The target is the GAF domain of bovine cGMP-dependent 3',5'-cyclic phosphodiesterase.

Target sequence: DVSVLLQEIITEARNLSNAEICSVFLLDQNELVAKVFDGGVVEDESYEIRIPADQGIAGHVATTGQILNIPDAYAHPLFYRGVDDSTGFRTRNILCFPIKNENQEVIGVAELVNKINGPWFSKFDEDLATAFSIYCGISI

Starting nanobody: EVQLVESGGGLVQPGRSLTLSCAASGFLVRYFVVGWYRQAPGKQRELVAAIEGDRTNYADSVKGRFTISRDNAKNSIYLQMNSLRPEDTALYYCAAFFHGGGLEYWGQGTQVTVSS

The two are predicted to dock like this:
Amino acid sequence: DVSVLLQEIITEARNLSNAEICSVFLLDQNELVAKVFDGGVVEDESYEIRIPADQGIAGHVATTGQILNIPDAYAHPLFYRGVDDSTGFRTRNILCFPIKNENQEVIGVAELVNKINGPWFSKFDEDLATAFSIYCGISI
Amino acid sequence: EVQLVESGGGLVQPGRSLTLSCAASGFLVRYFVVGWYRQAPGKQRELVAAIEGDRTNYADSVKGRFTISRDNAKNSIYLQMNSLRPEDTALYYCAAFFHGGGLEYWGQGTQVTVSS
Repeated sequence: DVSVLLQEIITEARNLSNAEICSVFLLDQNELVAKVFDGGVVEDESYEIRIPADQGIAGHVATTGQILNIPDAYAHPLFYRGVDDSTGFRTRNILCFPIKNENQEVIGVAELVNKINGPWFSKFDEDLATAFSIYCGISI
Repeated sequence: EVQLVESGGGLVQPGRSLTLSCAASGFLVRYFVVGWYRQAPGKQRELVAAIEGDRTNYADSVKGRFTISRDNAKNSIYLQMNSLRPEDTALYYCAAFFHGGGLEYWGQGTQVTVSS
């Protein structure tokens, strides 16, 4: 069941990352479809959140297939600060990584925001995210 | 179709309380950063309060007097406004922002007027 697998993905990512926010997007042609957020999975197509696959940090990772570890979000040229500006919340750091199938094609992107109890996501976090993405890509 | 519909505004005397409500449709508030904003005539729209998950943020001018809350089951956002002052007079908007950017929804606003 895709919904159960996605919930397992978010649970493992949260355990692995110790991040404030975790999102998983699936690549559908030229769009990233937000499927998993903290506390839920979007199962009803009428509530799907879709963004262009070339937009922002998630779009960059989807396009390049390369993990991106950003210790200071505001220093990164692709970081969109408009949500922070509008809400007063502060994005500190981001770890964004691709989910690839057995043919090394990007099928999704996971984004982890604000490392808890640390200054930013470590090399250890990157290594675990890479291993996790390989596992998820084979399992899907 | 996405809609945010504010209600609960009105004329109220200084020192009194008022509760604003915002009903959302077409998306689930639990997946967004949601908040209340206000704009007095001739002024820029300003953040009043925002909520994401369990964390909240308030403008300095309303801390201790206003409380934002969210009811995921009713897909609604609330603003409890206590100890109202004339400077709180404004058109109040509900808004929702997708955390990753690219989606931003606004209501039409509800007027709050605080005067004797």

Nothing here was measured at the bench; the structures and binding outcomes are all predictions.

## Candidate 1: F32->Y and G100->N

With F32->Y in the nanobody's CDR1 and G100->N in CDR3 (numbered sequentially along the chain), computed binding went up. Y32 rested on target I49 just as the phenylalanine had. G100 had lacked a steady partner, whereas N100 brushed target F25, I51, Y80 and E111. That extra reach may have helped, although this pair alone could not separate the two effects. The candidate became the incumbent, the design on which further changes were made.

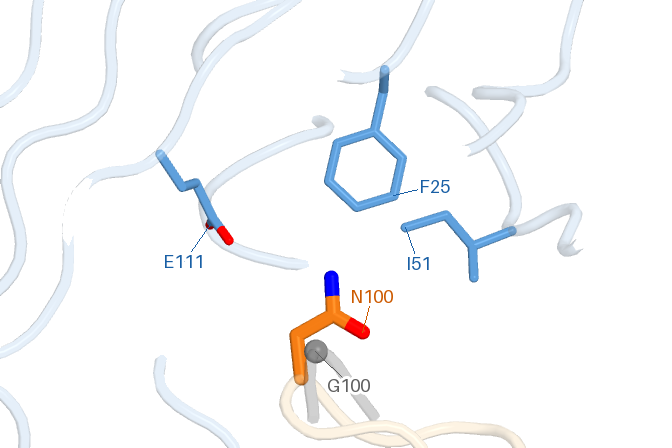
G100->N beside target F25, I51 and E111, with the old residue in gray, the new one in orange and the target's residues in blue. Throughout, dashed lines are the polar contacts of just the one model drawn; the text goes by what most predictions agree on, which may be fewer bonds.

## Candidate 2: A50->H and F97->M

Pairing A50->H in CDR2 with F97->M in CDR3 sent computed binding far down. A50 had sat against target T87 and F89, and F97 against the helical target residues V83, S86 and T87. The variant could not be placed reliably, so crowding by histidine and loss of the ring's packing were only plausible explanations. Neither change was kept.

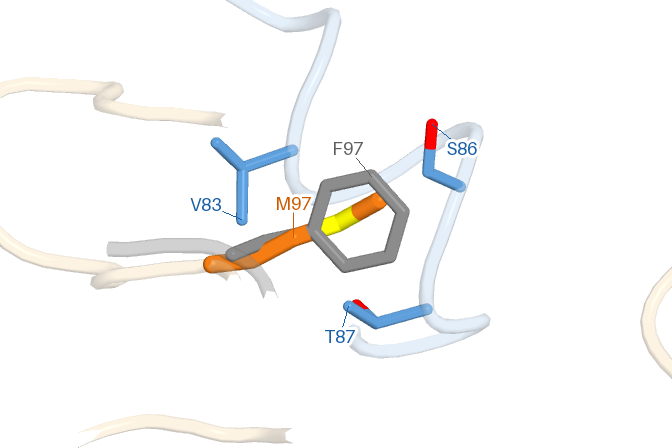
F97->M beside target V83, S86 and T87.

## Candidate 3: V33->G and A50->G

V33->G in CDR1 came with A50->G, and computed binding dropped steeply. Both original side chains had leaned on target T87 and F89. No trustworthy pose emerged, but two glycines would strip away that nonpolar contact and might also loosen the nanobody's backbone. The incumbent stayed.

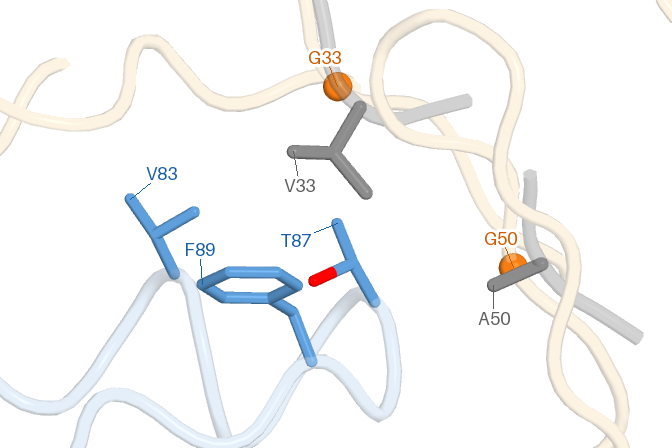
V33->G and A50->G near target V83, T87 and F89.

## Candidate 4: Y32->F and F98->M

Y32->F and the CDR3 change F98->M left computed binding about level. Position 32 still met target I49. F98 had spanned target F25, F37, I49 and I51, of which M98 retained only I49. Some CDR1 contacts vanished, while binder F27 reached target I49 and binder V33 and H99 reached target V83, perhaps compensating. The pair was not adopted.

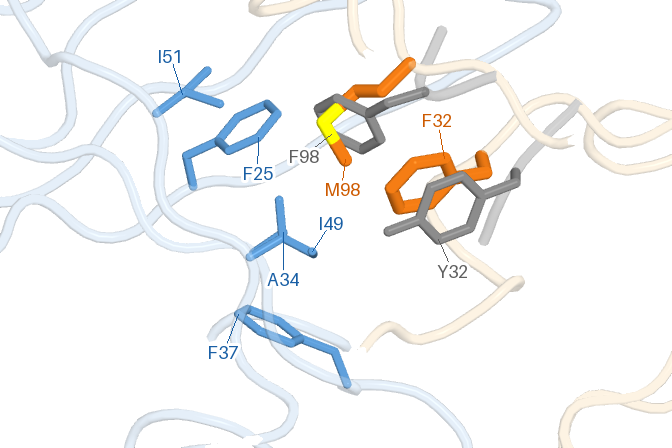
F98->M and Y32->F with target F25, A34, F37, I49 and I51.

## Candidate 5: Y31->M

Computed binding held steady after Y31->M in CDR1. The tyrosine had lain against target F37, G40 and V42 and hydrogen-bonded to the backbone of target V41. Methionine gave up that bond and contacted target V36, F37, V42 and I49, so nonpolar packing seemed an adequate substitute. The incumbent kept Y31.

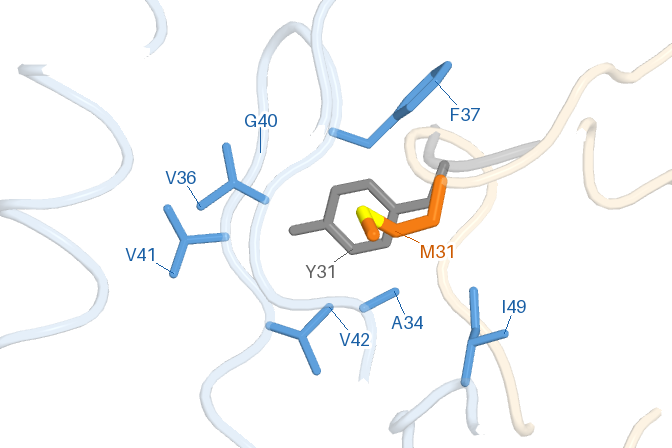
Y31->M among target V36, F37, G40, V41, V42 and I49.

## Candidate 6: F98->E and L103->I

Two CDR3 changes, F98->E and L103->I, took computed binding sharply down. L103 had only grazed target I49, while F98 had covered the hydrophobic patch of target F25, F37, I49 and I51. Burying a carboxylate there would be costly, which made glutamate the likelier cause, though there was no dependable pose to check. Both were discarded.

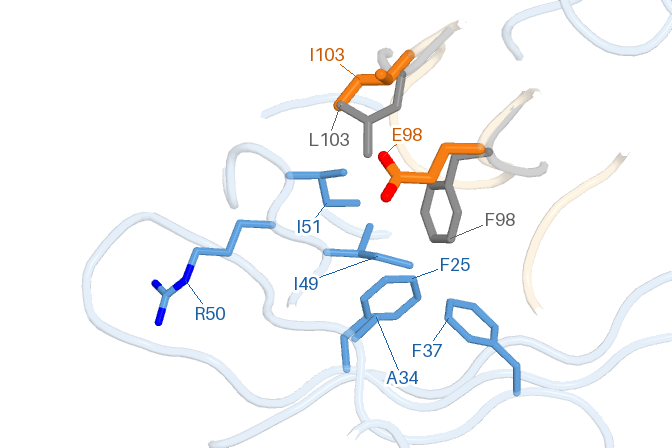
F98->E and L103->I laid onto the incumbent's pose, near target F25, F37, I49 and I51.

## Candidate 7: Y31->F and V33->I

Y31->F and V33->I, both in CDR1, raised computed binding. Lacking the hydroxyl, F31 lost the bond to the target's V41 backbone, but it kept target F37, G40 and V42 and added G39. I33 met the same target T87 and F89 as valine had, with one more carbon. A snugger nonpolar fit at either site could explain the gain, and both changes passed into the new incumbent.

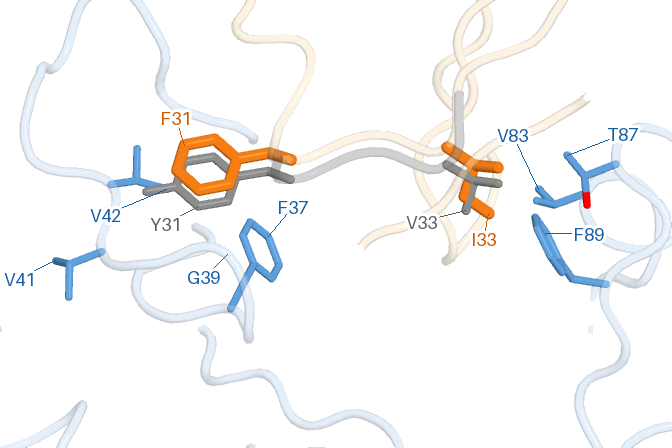
Y31->F and V33->I with target F37, G39, V41, V42, T87 and F89.

## Candidate 8: I51->T and F98->D

When I51->T in CDR2 was combined with F98->D, computed binding fell a long way. The binder's I51 had made only glancing contact with target F89, whereas aspartate replaced the ring covering the target's F25, F37, I49 and I51. The pose was too uncertain to read, but the result echoed the earlier acid at 98. The incumbent stood.

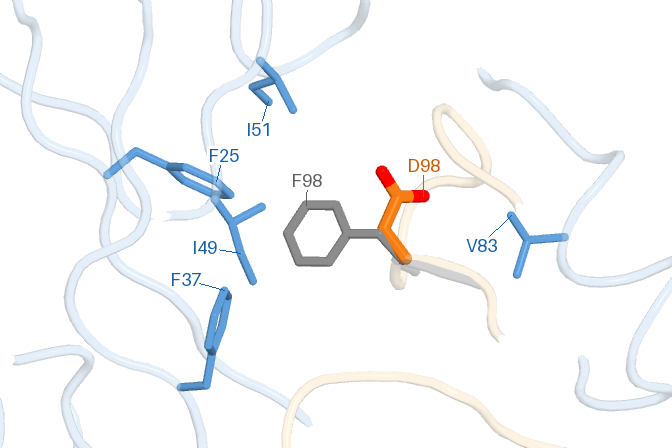
F98->D superimposed on the incumbent's pose, with target F25, F37, I49, I51 and V83.

## Candidate 9: L28->I and F31->R

Computed binding went down with the CDR1 changes L28->I and F31->R. Position 28 stayed on target Y47. R31 held target F37 and V42 but lost G39 and G40, and a new hydrogen bond from binder H99 to target S23 did not offset the change. A flat ring probably suited that glycine loop better than a flexible cation, though I28 may have contributed. Neither was retained.

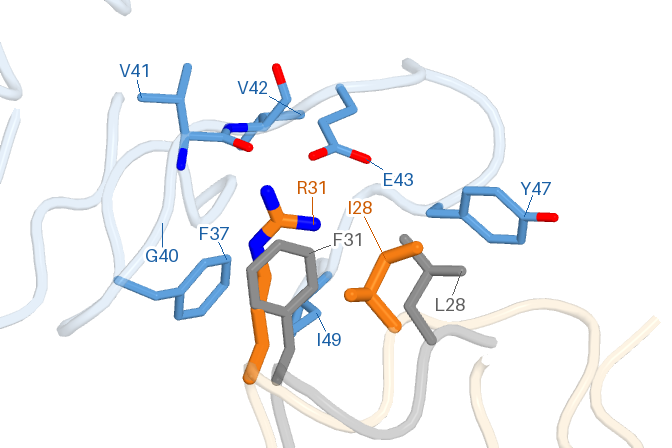
F31->R and L28->I near target F37, G40, V42 and Y47.

## Candidate 10: H99->R

On its own, H99->R in CDR3 pushed computed binding up. Histidine had only skimmed target S23, V83 and E111. Arginine lay against target I21 and hydrogen-bonded to target T91, and binder R55 also picked up I21. The longer side chain apparently offered both a nonpolar stem for packing and a tip that could reach a polar partner. This became the incumbent.

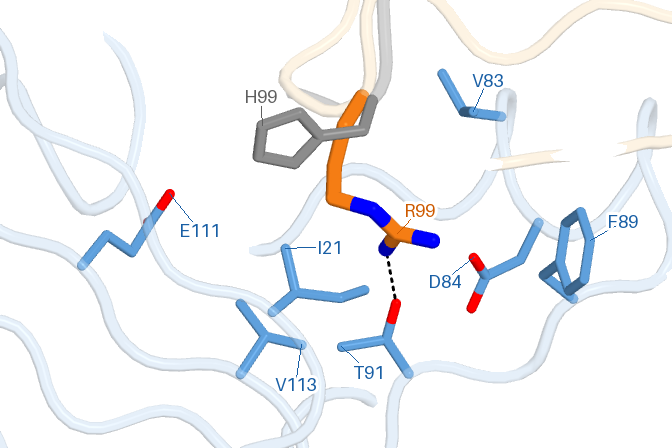
H99->R with target I21, V83, T91 and E111.

## Candidate 11: F31->Y and F97->G

F31->Y together with F97->G brought a large fall in computed binding. Y31 regained its bond to the target's V41 backbone but left target G39 and V42. G97 made no lasting contact where the ring had covered target S86 and T87, and binder R99 slipped off target I21. Since earlier incumbents had carried Y31, the missing ring at 97 was the stronger suspect. Both changes were dropped.

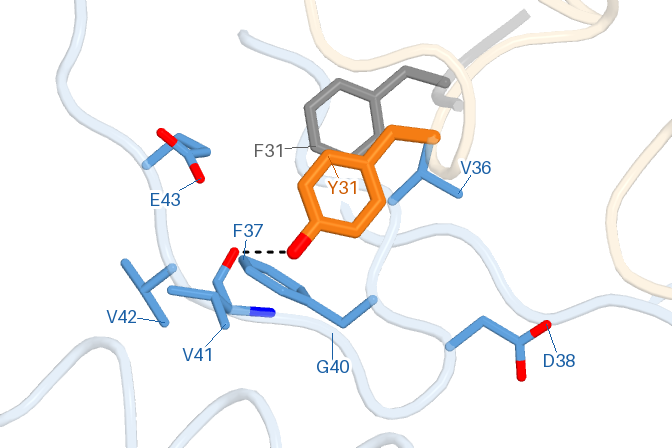
F31->Y beside target F37, G40, V41 and V42.

## Candidate 12: E52->I

The single CDR2 change E52->I lowered computed binding. Isoleucine touched target F89 as glutamate had, but binder A50 and R55 both lost that ring. Binder R99 also exchanged its hydrogen bond to target T91 for a salt bridge with target E111. The branched side chain may have disturbed its neighbors' fit, and E52 stayed.

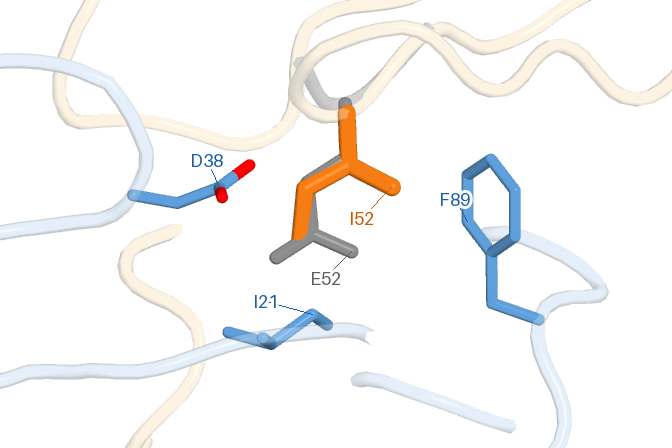
E52->I near target I21, D38 and F89.

## Candidate 13: Y32->W

Y32->W made little difference to computed binding. The larger ring still found only target I49. Binder R30 and F31 lost their hold on target G39, while F31 gained target V41 and binder F98 gained target A34, seemingly an even trade. The incumbent was unchanged.

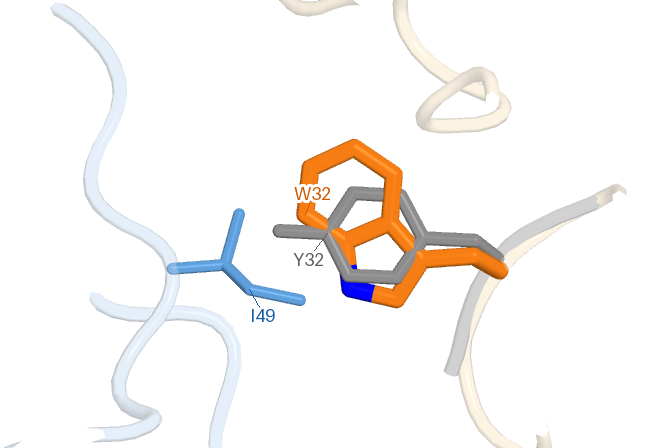
Y32->W against target I49.

## Candidate 14: Y32->F

With Y32->F alone, computed binding was essentially flat. The ring remained on target I49 and no other contacts shifted. Y32 was kept, but its hydroxyl looked dispensable, which suggested that the first candidate had owed its gain to N100.

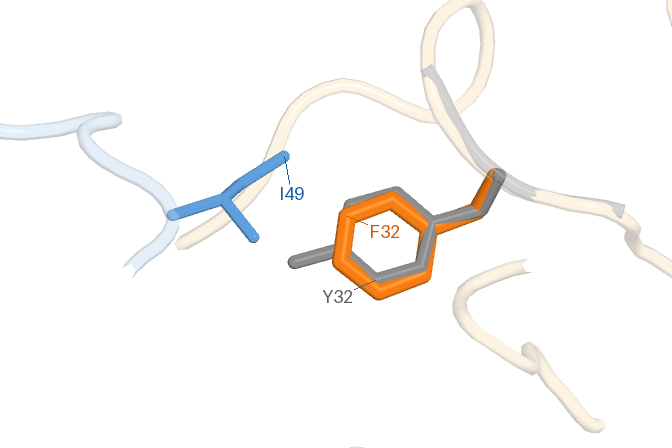
Y32->F against target I49.

## Candidate 15: R30->Q and F98->K

R30->Q in CDR1, joined by F98->K, drove computed binding far down. R30 had hydrogen-bonded to the target's G39 backbone, while Q30 scarcely reached target G39 and G40. K98 kept target F37 and I49 but lost F25 and I51. Binder R55 and R99 both left target I21, although R99 gained a salt bridge with target D84. The hydrophobic patch seemed to suit positive charge no better than negative, and the pair was set aside.

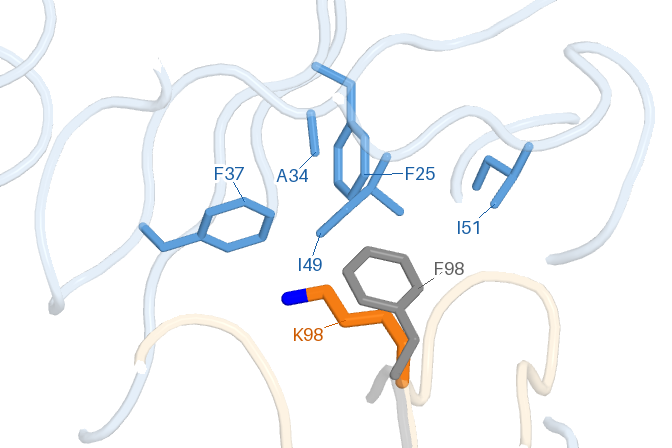
F98->K among target F25, A34, F37, I49 and I51.

## Candidate 16: R30->K and I51->L

After R30->K and I51->L, computed binding stayed about where it was. K30 lost the hydrogen bond and packing with target G39, and L51 grazed target F89 as isoleucine had. R30's contacts therefore looked expendable, pointing to K98 as the main trouble in the previous candidate. Neither change was taken up.

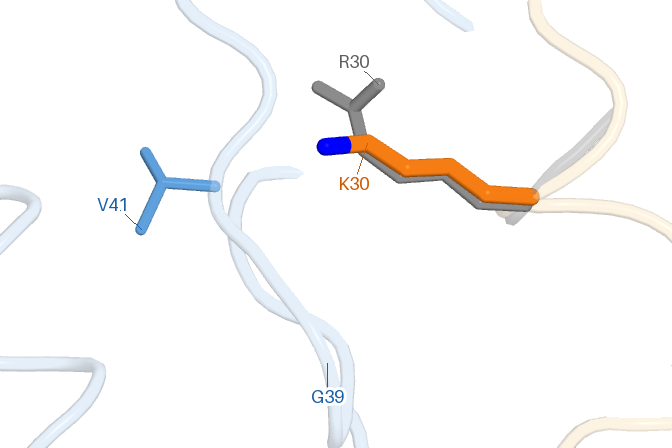
R30->K near target G39 and V41.

## The resulting design

Candidate 10 was the best overall, with computed binding far above that of the start and a confidently predicted interface. It carried Y31->F, F32->Y, V33->I, H99->R and G100->N.

Final sequence: EVQLVESGGGLVQPGRSLTLSCAASGFLVRFYIVGWYRQAPGKQRELVAAIEGDRTNYADSVKGRFTISRDNAKNSIYLQMNSLRPEDTALYYCAAFFRNGGLEYWGQGTQVTVSS

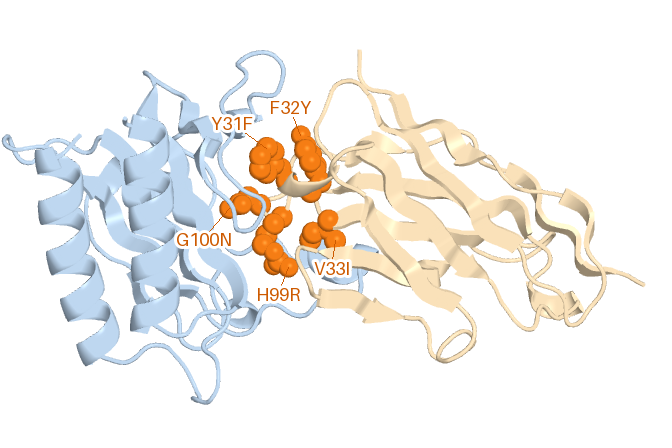
The whole final complex, with the target in pale blue, the binder in pale orange and the side chains that differ from the start as orange spheres.

The predictions favored a hydrophobic side chain at binder position 98, where phenylalanine covered target F25, F37, I49 and I51 and methionine was tolerated. They also favored F31 against the target's glycine loop, together with I33 on target T87 and F89. Around the target's S86 to F89 stretch, the best design retained aromatic F97, small A50 and E52, along with backbone hydrogen bonds from binder Y37 and N57, neither of which was varied.

Polar residues suited the tip of CDR3, where R99 reached target I21 and T91, and N100 hydrogen-bonded to target E111 in the final model. Binder position 32 accepted all three aromatics tried, and 30 and 51 tolerated conservative swaps.

The predictions argued against isoleucine at binder position 52. With less certainty, because these changes came in pairs, they also argued against charge of either sign at 98, arginine at 31, histidine at 50, glycines at 33 and 50, and removal of the ring at 97.